The starting design was a 73-residue minibinder set against the beta subunit of indolepyruvate oxidoreductase from an unclassified Candidatus Bathyarchaeota archaeon. All structures and binding effects described here came from prediction, with no laboratory measurement behind them.

Target sequence: MEKFSRRLIFIGVGGQGVVLVTRIISQSVVEEGYRVVIGETHGQAIRGGTTLTHMLYGEEEIYSPLIMKGTADAIIGFEPMETVRALPYLRRGGVVVYNRHPVHPVTVKIGEEEYPTPGELFSKINSIDGRVYGLDATKIAEELGSRRVANILLLGVMTGAFDLGIQLDTIRESIMRNVPPGTVEANLKAFNKGIEYAKREQPSRKHKNFL

Starting binder: MIIFEVLSAEPISEEELEKLLEGFLEFAKEVLKDFGDDDDDDDYVVEFKVWDKDDDEPSTVKLTLRDDDDDDD

Co-folded model of the target and the binder:
């Protein structure tokens, strides 16, 4: 049996809760007995306020977080334009989960770039060789009671859409441990809603192992 | 800012730590190619964080990398 590994890219702008999501996954990975190696770039390292995270984990010996272009198993995009910037990382047959709610980067706000139309962004993202799960996670999170749970909603979509190689209960326990105590119920509701969304987009027969 | 993190279910041996430091340098080298712009700050703050699942907090090493000063030891 081949050794298990995962190569994940997370991308967004500062303040979207990318770090919380990467912490939840990395903690879950370690709780299940694996090693995770993470490389993050923030702020001044990437002009325009982009947050880009490389995450590698699994049973293989891992000594670098560097994900080469065309090798990422999945991309979690918190912002549509930033998601397009990360597409070159994705392997053939990979998975993209992204938030359709735009957050204009500084370069757009100061007129150095134009923000692409929703149609242009949709077309680029959906042209990949793989599966795409796009939703307005921010709007759905607001309907659940707080836009602050949009990041956990996206994690839920990823968990349902892509085999992270970690058990669902481990992720739930990590959510409870890492979110503010008064927000646990709201975050778990958002997580479950995300899983539900992903299951509507693919047949459940692919998950019929020993259950 | 560049952050390299390792979280491990098992303790990290000295031999493994050396390989991780090599991997950290590889990652930083690739990322820093994009930061050779003259209008950016020449100081690059890099954090190396290591812990296992039994640690409450990581052990953190911070480095400042410069074109002129990082080799003045």
């Amino acid at each position: 049996m081949e050794k298990f590994s995962r190569r994940l890219i997370f991308i967004g702008v500062g303040g979207q809760g990318v770090v919380l999501v990467t912490r939840i996954i990395s903690q879950s990975v370690v709780e299940e007995g694996y090693r995770v190696v993470i490389g993050e770039t923030h702020g001044q390292a990437i002009r325009g306020g982009t947050t880009l995270t490389h995450m590698l984990y699994g049973e293989e010996e891992i000594y670098s977080p560097l994900i080469m272009k065309g090798t990422a198993d999945a991309i979690i995009g918190f912002e549509p334009m930033e998601t397009v910037r990360a597409l070159p990382y994705l392997r053939r047959g990979g998975v993209v989960v992204y938030n359709r709610h735009p957050v204009h980067p500084v370069t757009v706000k100061i007129g150095e770039e134009e923000y692409p139309t929703p149609g242009e962004l949709f077309s680029k993202i959906n042209s990949i060789d793989g599966r795409v799960y796009g939703l307005d996670a921010t709007k759905i999170a607001e309907e659940l009671g707080s836009r602050r749970v949009a990041n956990i909603l996206l994690l839920g979509v990823m968990t349902g859409a892509f085999d992270l190689g970690i058990q669902l209960d481990t992720i739930r326990e990590s959510i409870m441990r890492n979110v503010p105590p008064g927000t646990v119920e709201a975050n778990l509701k958002a997580f479950n809603k995300g899983i539900e969304y992903a299951k509507r987009e693919q047949p459940s027969r692919k998950h019929k192992n020993f259950l | 800012m560049i952050i390299f993190e390792v979280l491990s279910a098992e303790p990290i041996s000295e031999e493994e730590l050396e390989k991780l430091l090599e991997g950290f340098l590889e990652f930083a080298k690739e990322v820093l190619k994009d930061f050779g712009d003259d209008d950016d700050d020449d100081d690059y703050v890099v954090e190396f964080k290591v812990w296992d699942k039994d640690d409450d907090e990581p052990s953190t090493v911070k480095l400042t990398l410069r074109d002129d000063d990082d080799d003045d030891d």

The binder's first strand ran alongside a target strand, with M1, I3, E5 and L7 hydrogen-bonding backbone to backbone with target H42, E40, I38 and V36. Its first helix lay across target Y63 to L66. Mutations always refer to the binder, and each round was compared with the working design, the best one up to that point.

Round 1 combined F4L and I12M. Strand residue F4 had rested on target V37 and P65, while loop residue I12 grazed target R35. All told, the variant was predicted to bind no differently. L4 made only light contacts, but M12 leaned on target R35 and binder F24 reached target V37 and P65, perhaps compensating for the lost ring. Neither mutation was kept.

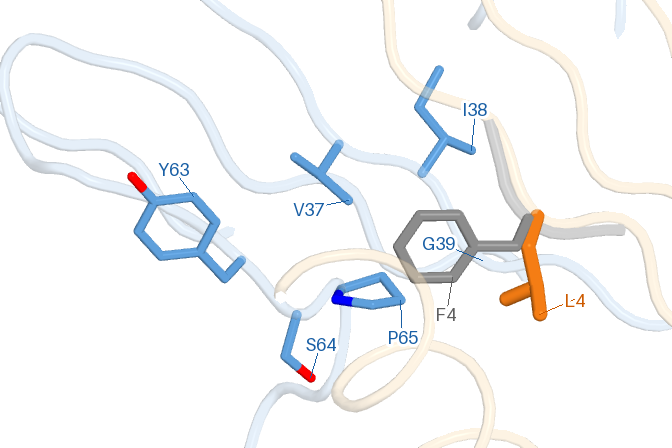
F4L near target V37, I38, G39 and P65, with the old side chain gray, the new one orange and target residues blue. Only one of the repeated predictions is pictured each time, with dashes for its possible hydrogen bonds; the discussion ignores those that don't recur across predictions.

Round 2 tried F27K in the helix, where the phenylalanine had lain against target G39, H54, P65 and L66. The mutation was a predicted loss for binding and was dropped. K27 held only target P65 and L66. A flexible, charged chain probably could not fill this site as a flat, nonpolar ring had.

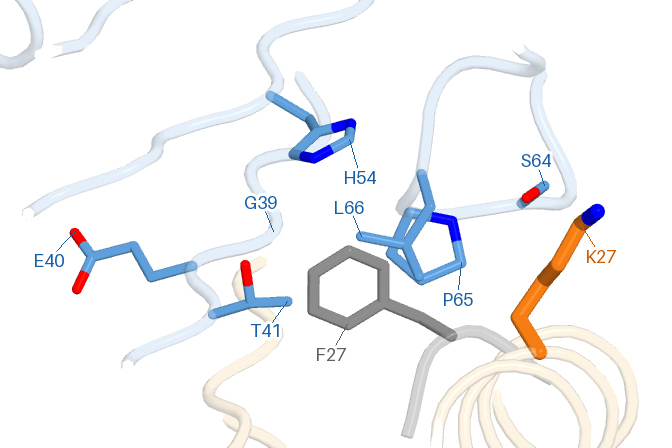
F27K with target G39, H54, P65 and L66.

Round 3 made L7Y, E16V and E30W. L7 had touched target V36, E16 had formed a salt bridge to target R35 beside Y63, and E30 had met target L66. Against the working design, computed binding was equivalent. Y7 spread onto target S26, V30 and I38, and W30 added target H54 and Y89, but V16 gave up the salt bridge. Gains and losses may have cancelled, and the set was left behind.

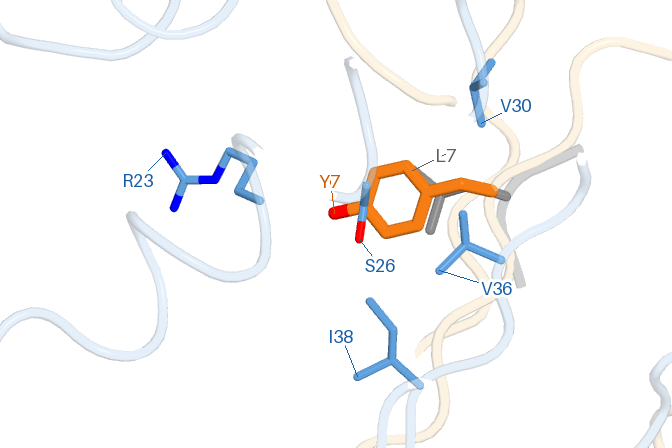
L7Y with target S26, V30, V36 and I38.

Round 4 paired F35I and K53I. F35, at the helix end, had contacted target I46, and loop residue K53 had contacted target V30. Overall, modelled binding was about the same. I35 only brushed target Q44, while I53 met target V30 and E31. This looked like one peripheral contact traded for another, and neither was retained.

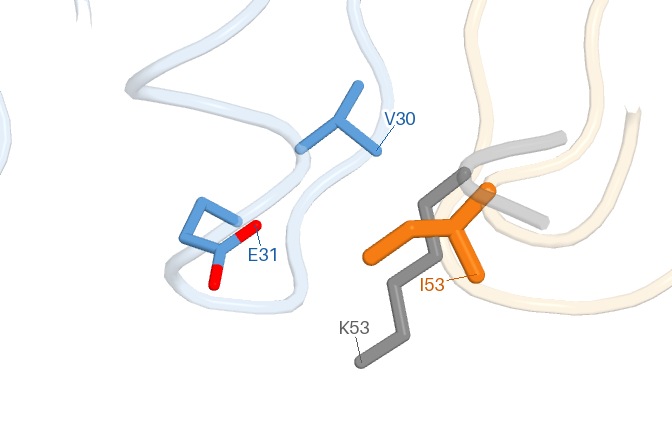
K53I with target V30 and E31.

Round 5 introduced E16W and D41L. E16 had been the salt-bridge partner of target R35, and loop residue D41 had no lasting contact. The pair was predicted to be binding-neutral and was set aside. W16 covered target R35, V37 and Y63 and hydrogen-bonded to the I62 backbone, while L41 stayed free. The indole may have stood in for the ion pair, although binder V6 and V31 lost contacts.

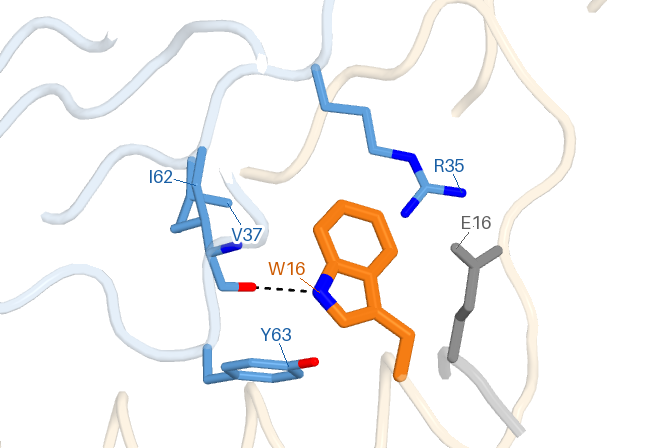
E16W with target R35, V37, I62 and Y63.

Round 6 brought A9M, L20K and F27Y. A9 had sat by target G33 and Y34, L20 against target Y63, and F27 in its site by target H54 and P65. Predicted binding was judged worse than the working design's, and the variant was discarded. No reliable pose emerged, so there were no contacts to explain the result or single out one mutation.

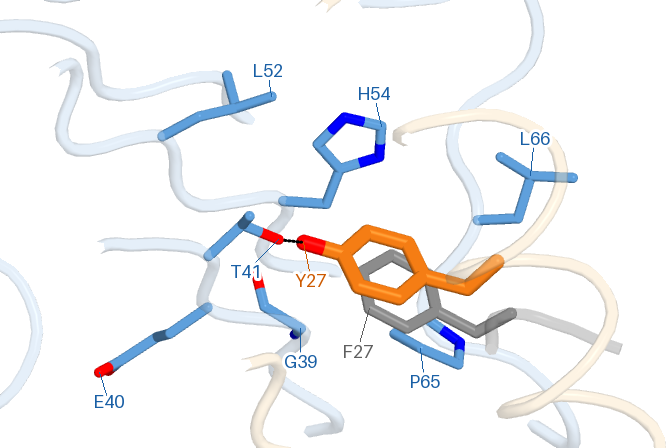
F27Y with target G39, T41, H54, P65 and L66.

Round 7 tested I3T and L7K on the strand, where the old residues had paired with the backbone of target E40 and V36. On balance, the variant was expected to bind no differently, and it was not adopted. Both pairings survived, and K7 added a hydrogen bond to target S26. Backbone bonds do not directly involve side chains, which may explain the tolerance.

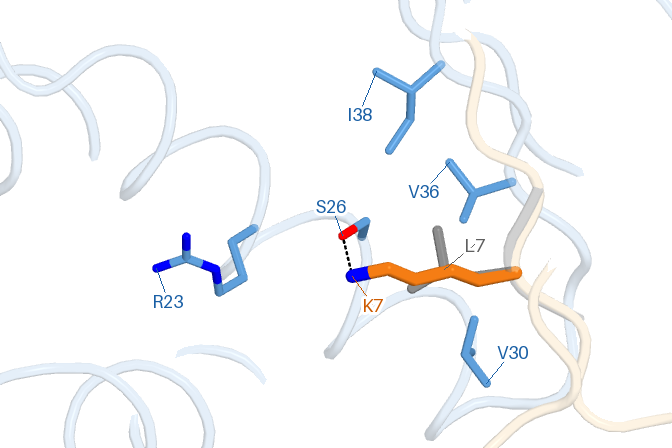
L7K with target S26, V30, V36 and I38.

Round 8 combined E5T, L20Y and F35Y. E5 had placed its negative charge close to target E40, L20 had touched target Y63, and F35 had touched target I46. The set was a predicted gain for binding and became the working design. T5 kept the backbone bond to target I38 without the like-charge pairing. Y20 stayed on target Y63 and hydrogen-bonded to target R35, as did binder S8 and the P11 backbone, while Y35 only skimmed target T41. Reduced repulsion and the network around the arginine were both plausible causes, but no mutation was isolated.

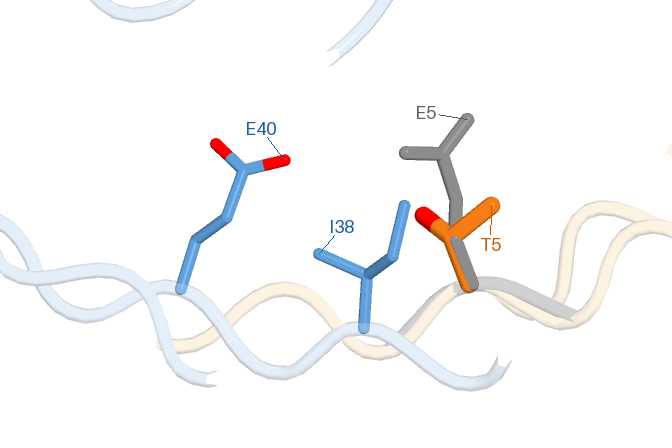
E5T with target I38 and E40.

Round 9 made D42A, at a loop residue that had just grazed target Q44. Compared with the working design, binding was computed to be equivalent. A42 had no persistent contact, suggesting that this acid mattered little to the interface. The aspartate stayed.

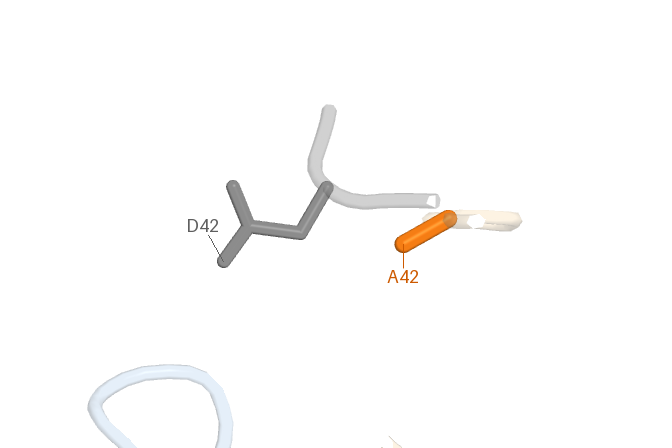
D42A, with the old binder laid onto the new pose and no target residue close enough to draw.

Round 10 paired Y20F and E26P in the helix. Y20 had hydrogen-bonded to target R35, and E26 had bonded to target S64 and touched L66. All told, predicted binding was little changed, and the pair was not kept. F20 still lay against target R35 and Y63, while P26 hardly reached target L66. Both side-chain hydrogen bonds were gone, so neither appeared essential.

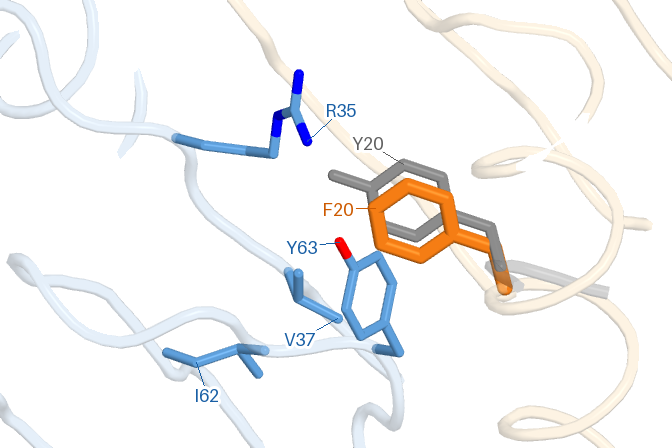
Y20F with target R35, V37, I62 and Y63.

Round 11 tried I3T and F4M. I3 had paired with and leaned on target E40, and F4 had covered target V37 and P65. Together they were a modelled gain for binding and entered the working design. T3 added a side-chain hydrogen bond to target E40, and M4 kept both of the ring's contacts. Binder V6 also regained target V37, and binder D34 formed a salt bridge with target K69. Flexible methionine may have let the strand settle closer. I3T had appeared in the neutral round 7, but in another background, so the credit could not be divided.

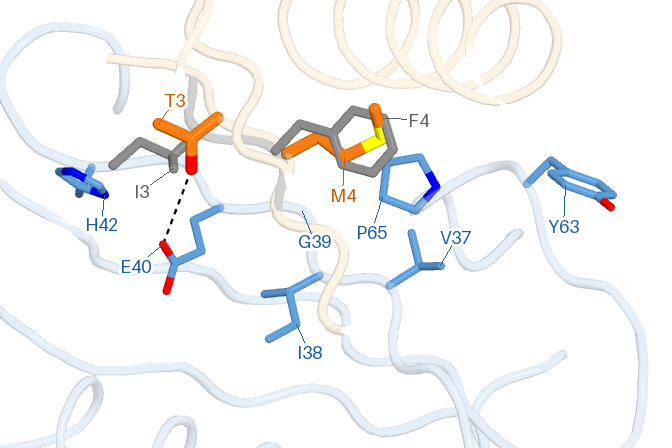
F4M and I3T with target V37, E40, H42 and P65.

Round 12 made Y35F, at a residue that by then had no stable contact. Set beside the working design, it was predicted to bind equivalently. F35 nestled among target I46, L52, R85 and Y89 and bonded to the R47 backbone, but binder T3 and E26 lost their hydrogen bonds to target E40 and S64. Those losses may have offset the new contacts, and Y35 remained.

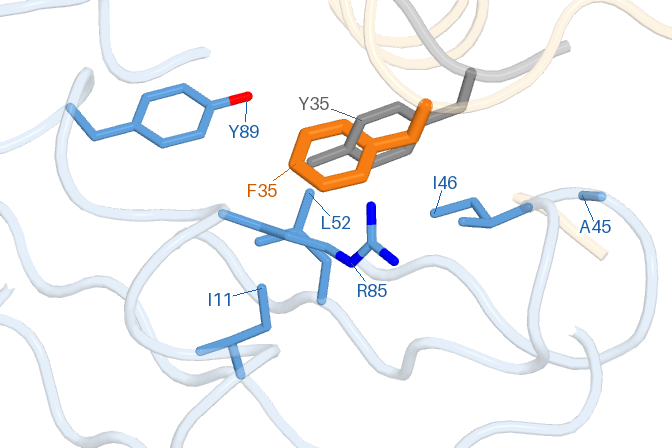
Y35F with target I46, L52, R85 and Y89.

Round 13 changed the strand with M1I, V6K and L7H. M1 had paired with target H42, V6 had touched target V37, and L7 had lain on target S26, V30 and V36. Overall, the variant was predicted to bind more weakly and was dropped. The pose shifted, the mutated residues lost their hold, and binder V45 and E47 paired with target H42 and E40 instead. A lysine facing target V37, near the positive R35, may have disfavored the original pairing, though it was not tested alone.

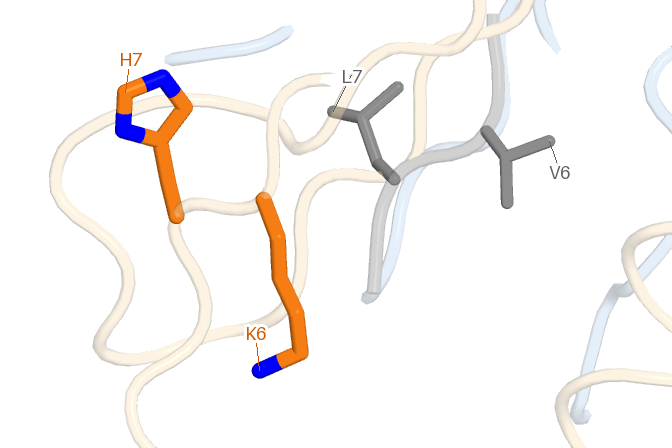
L7H and V6K, with the old binder laid onto the new pose and no target residue close enough to draw.

Round 14 brought V6I, F24M and G36A. V6 had contacted target V37, helix residue F24 had brushed target P65, and loop residue G36 had been free. The combination was a computed loss for binding and was abandoned. I6 met target R35 instead, and binder M4 also lost target V37, while M24 and A36 added nothing. Extra bulk at position 6 or the missing ring at 24 may have disturbed the packing around that valine.

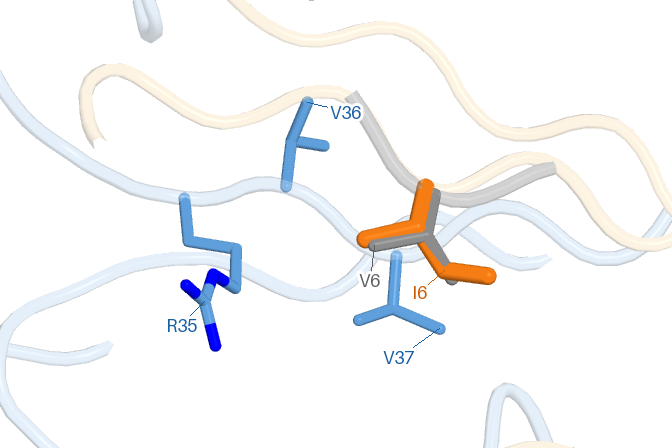
V6I with target R35, V36 and V37.

Round 15 combined E10N, E26G and F27L. E10 had grazed target R35, E26 had engaged target S64 and L66, and F27 had spanned target G39, E40, T41, H54, P65 and L66. Measured only by prediction against the working design, binding was worse, and the set was not kept. N10 changed little, G26 lost contact, and L27, like K27 earlier, reached only target P65 and L66. The underfilled site was a likely cause, though glycine could also have loosened the helix.

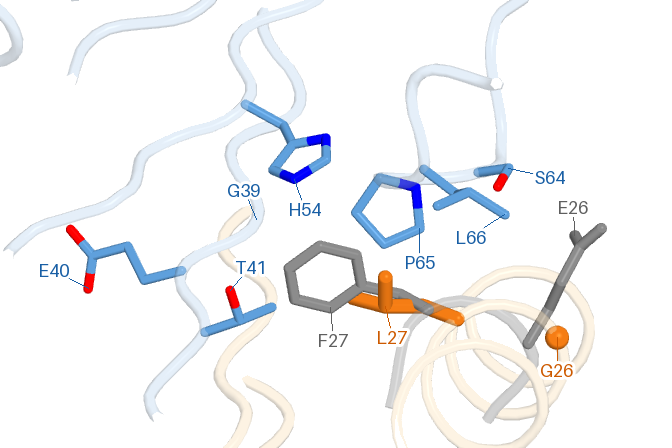
F27L and E26G with target G39, H54, S64, P65 and L66.

Round 16 tested T3V, F24K and E30W. T3 had hydrogen-bonded to target E40, F24 had lightly met target P65, and E30 had rested on target L66. All told, the variant was predicted to bind far more weakly and was discarded. V3 kept only its backbone bond, K24 made no lasting contact, and binder M4 lost target V37. W30 made the same contacts as in the neutral round 3. Suspicion fell mainly on F24K, since the ring may have supported the nonpolar packing between strand and helix, but this was not isolated.

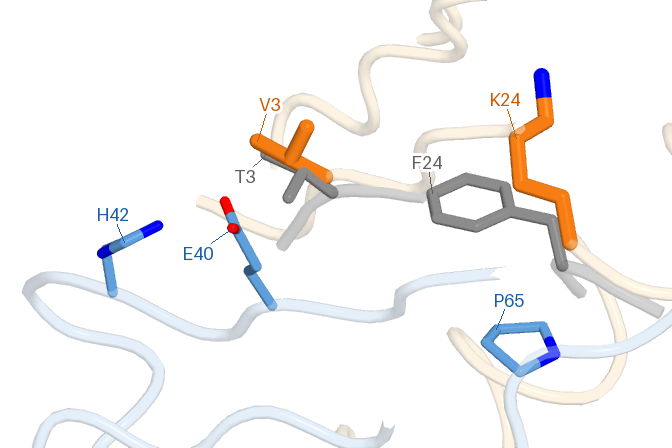
T3V and F24K with target E40, H42 and P65.

Round 17 made A9K in the loop after the strand, where alanine had only skimmed target V30. The mutation was a predicted gain for binding and joined the working design. K9 lay along target V30 and E31 and hydrogen-bonded to the E31 backbone. Its long chain and terminal amine probably suited this end of a target helix, where backbone carbonyls tend to be exposed.

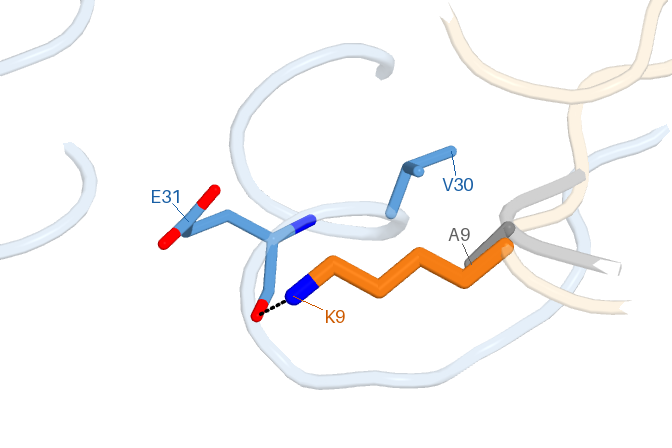
A9K with target V30 and E31.

Round 18 tried E30Q, where the helix glutamate had touched target L66. Against the working design, modelled binding was judged equivalent. Q30 made the same contact, suggesting that the charge was unimportant there, and E30 was left in place.

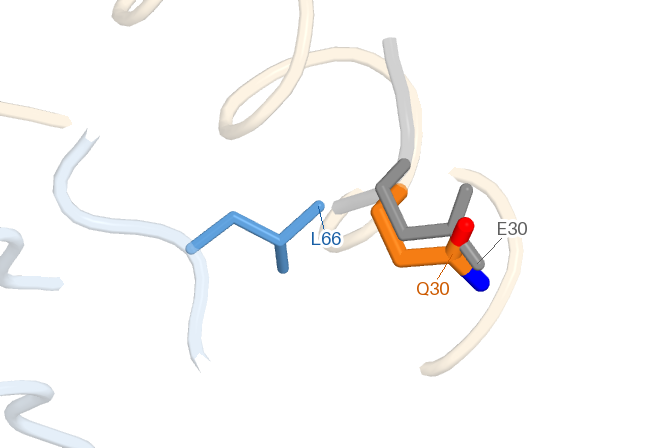
E30Q with target L66.

The best design overall was the one from round 17, carrying I3T, F4M, E5T, A9K, L20Y and F35Y. It was predicted to bind far better than the start, with a confidently modelled interface.

Final binder: MITMTVLSKEPISEEELEKYLEGFLEFAKEVLKDYGDDDDDDDYVVEFKVWDKDDDEPSTVKLTLRDDDDDDD

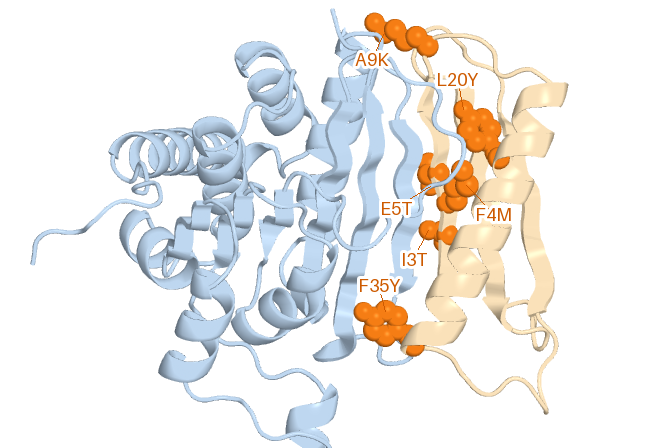
The final complex, with the target pale blue, the binder pale orange and side chains that differ from the start as orange spheres.

The predictions favored a binder whose positions 1, 3, 5 and 7 paired with the target backbone from H42 to V36. Near target E40 they favored small, uncharged threonines at binder positions 3 and 5, and over target V37 a methionine at 4 and a valine at 6, though that evidence came from combined mutations. The clearest single-residue preferences were phenylalanine at 27, against target G39, H54, P65 and L66, and lysine at 9, reaching target V30 and E31. An aromatic ring at 20 suited target R35 and Y63, with or without a hydroxyl.

Binder positions 16, 30 and 35 tolerated several side chains, and extra contacts there brought no evident predicted benefit. The predictions argued against replacing F27 and, less directly, against replacing V6 or F24 or placing an acid beside target E40.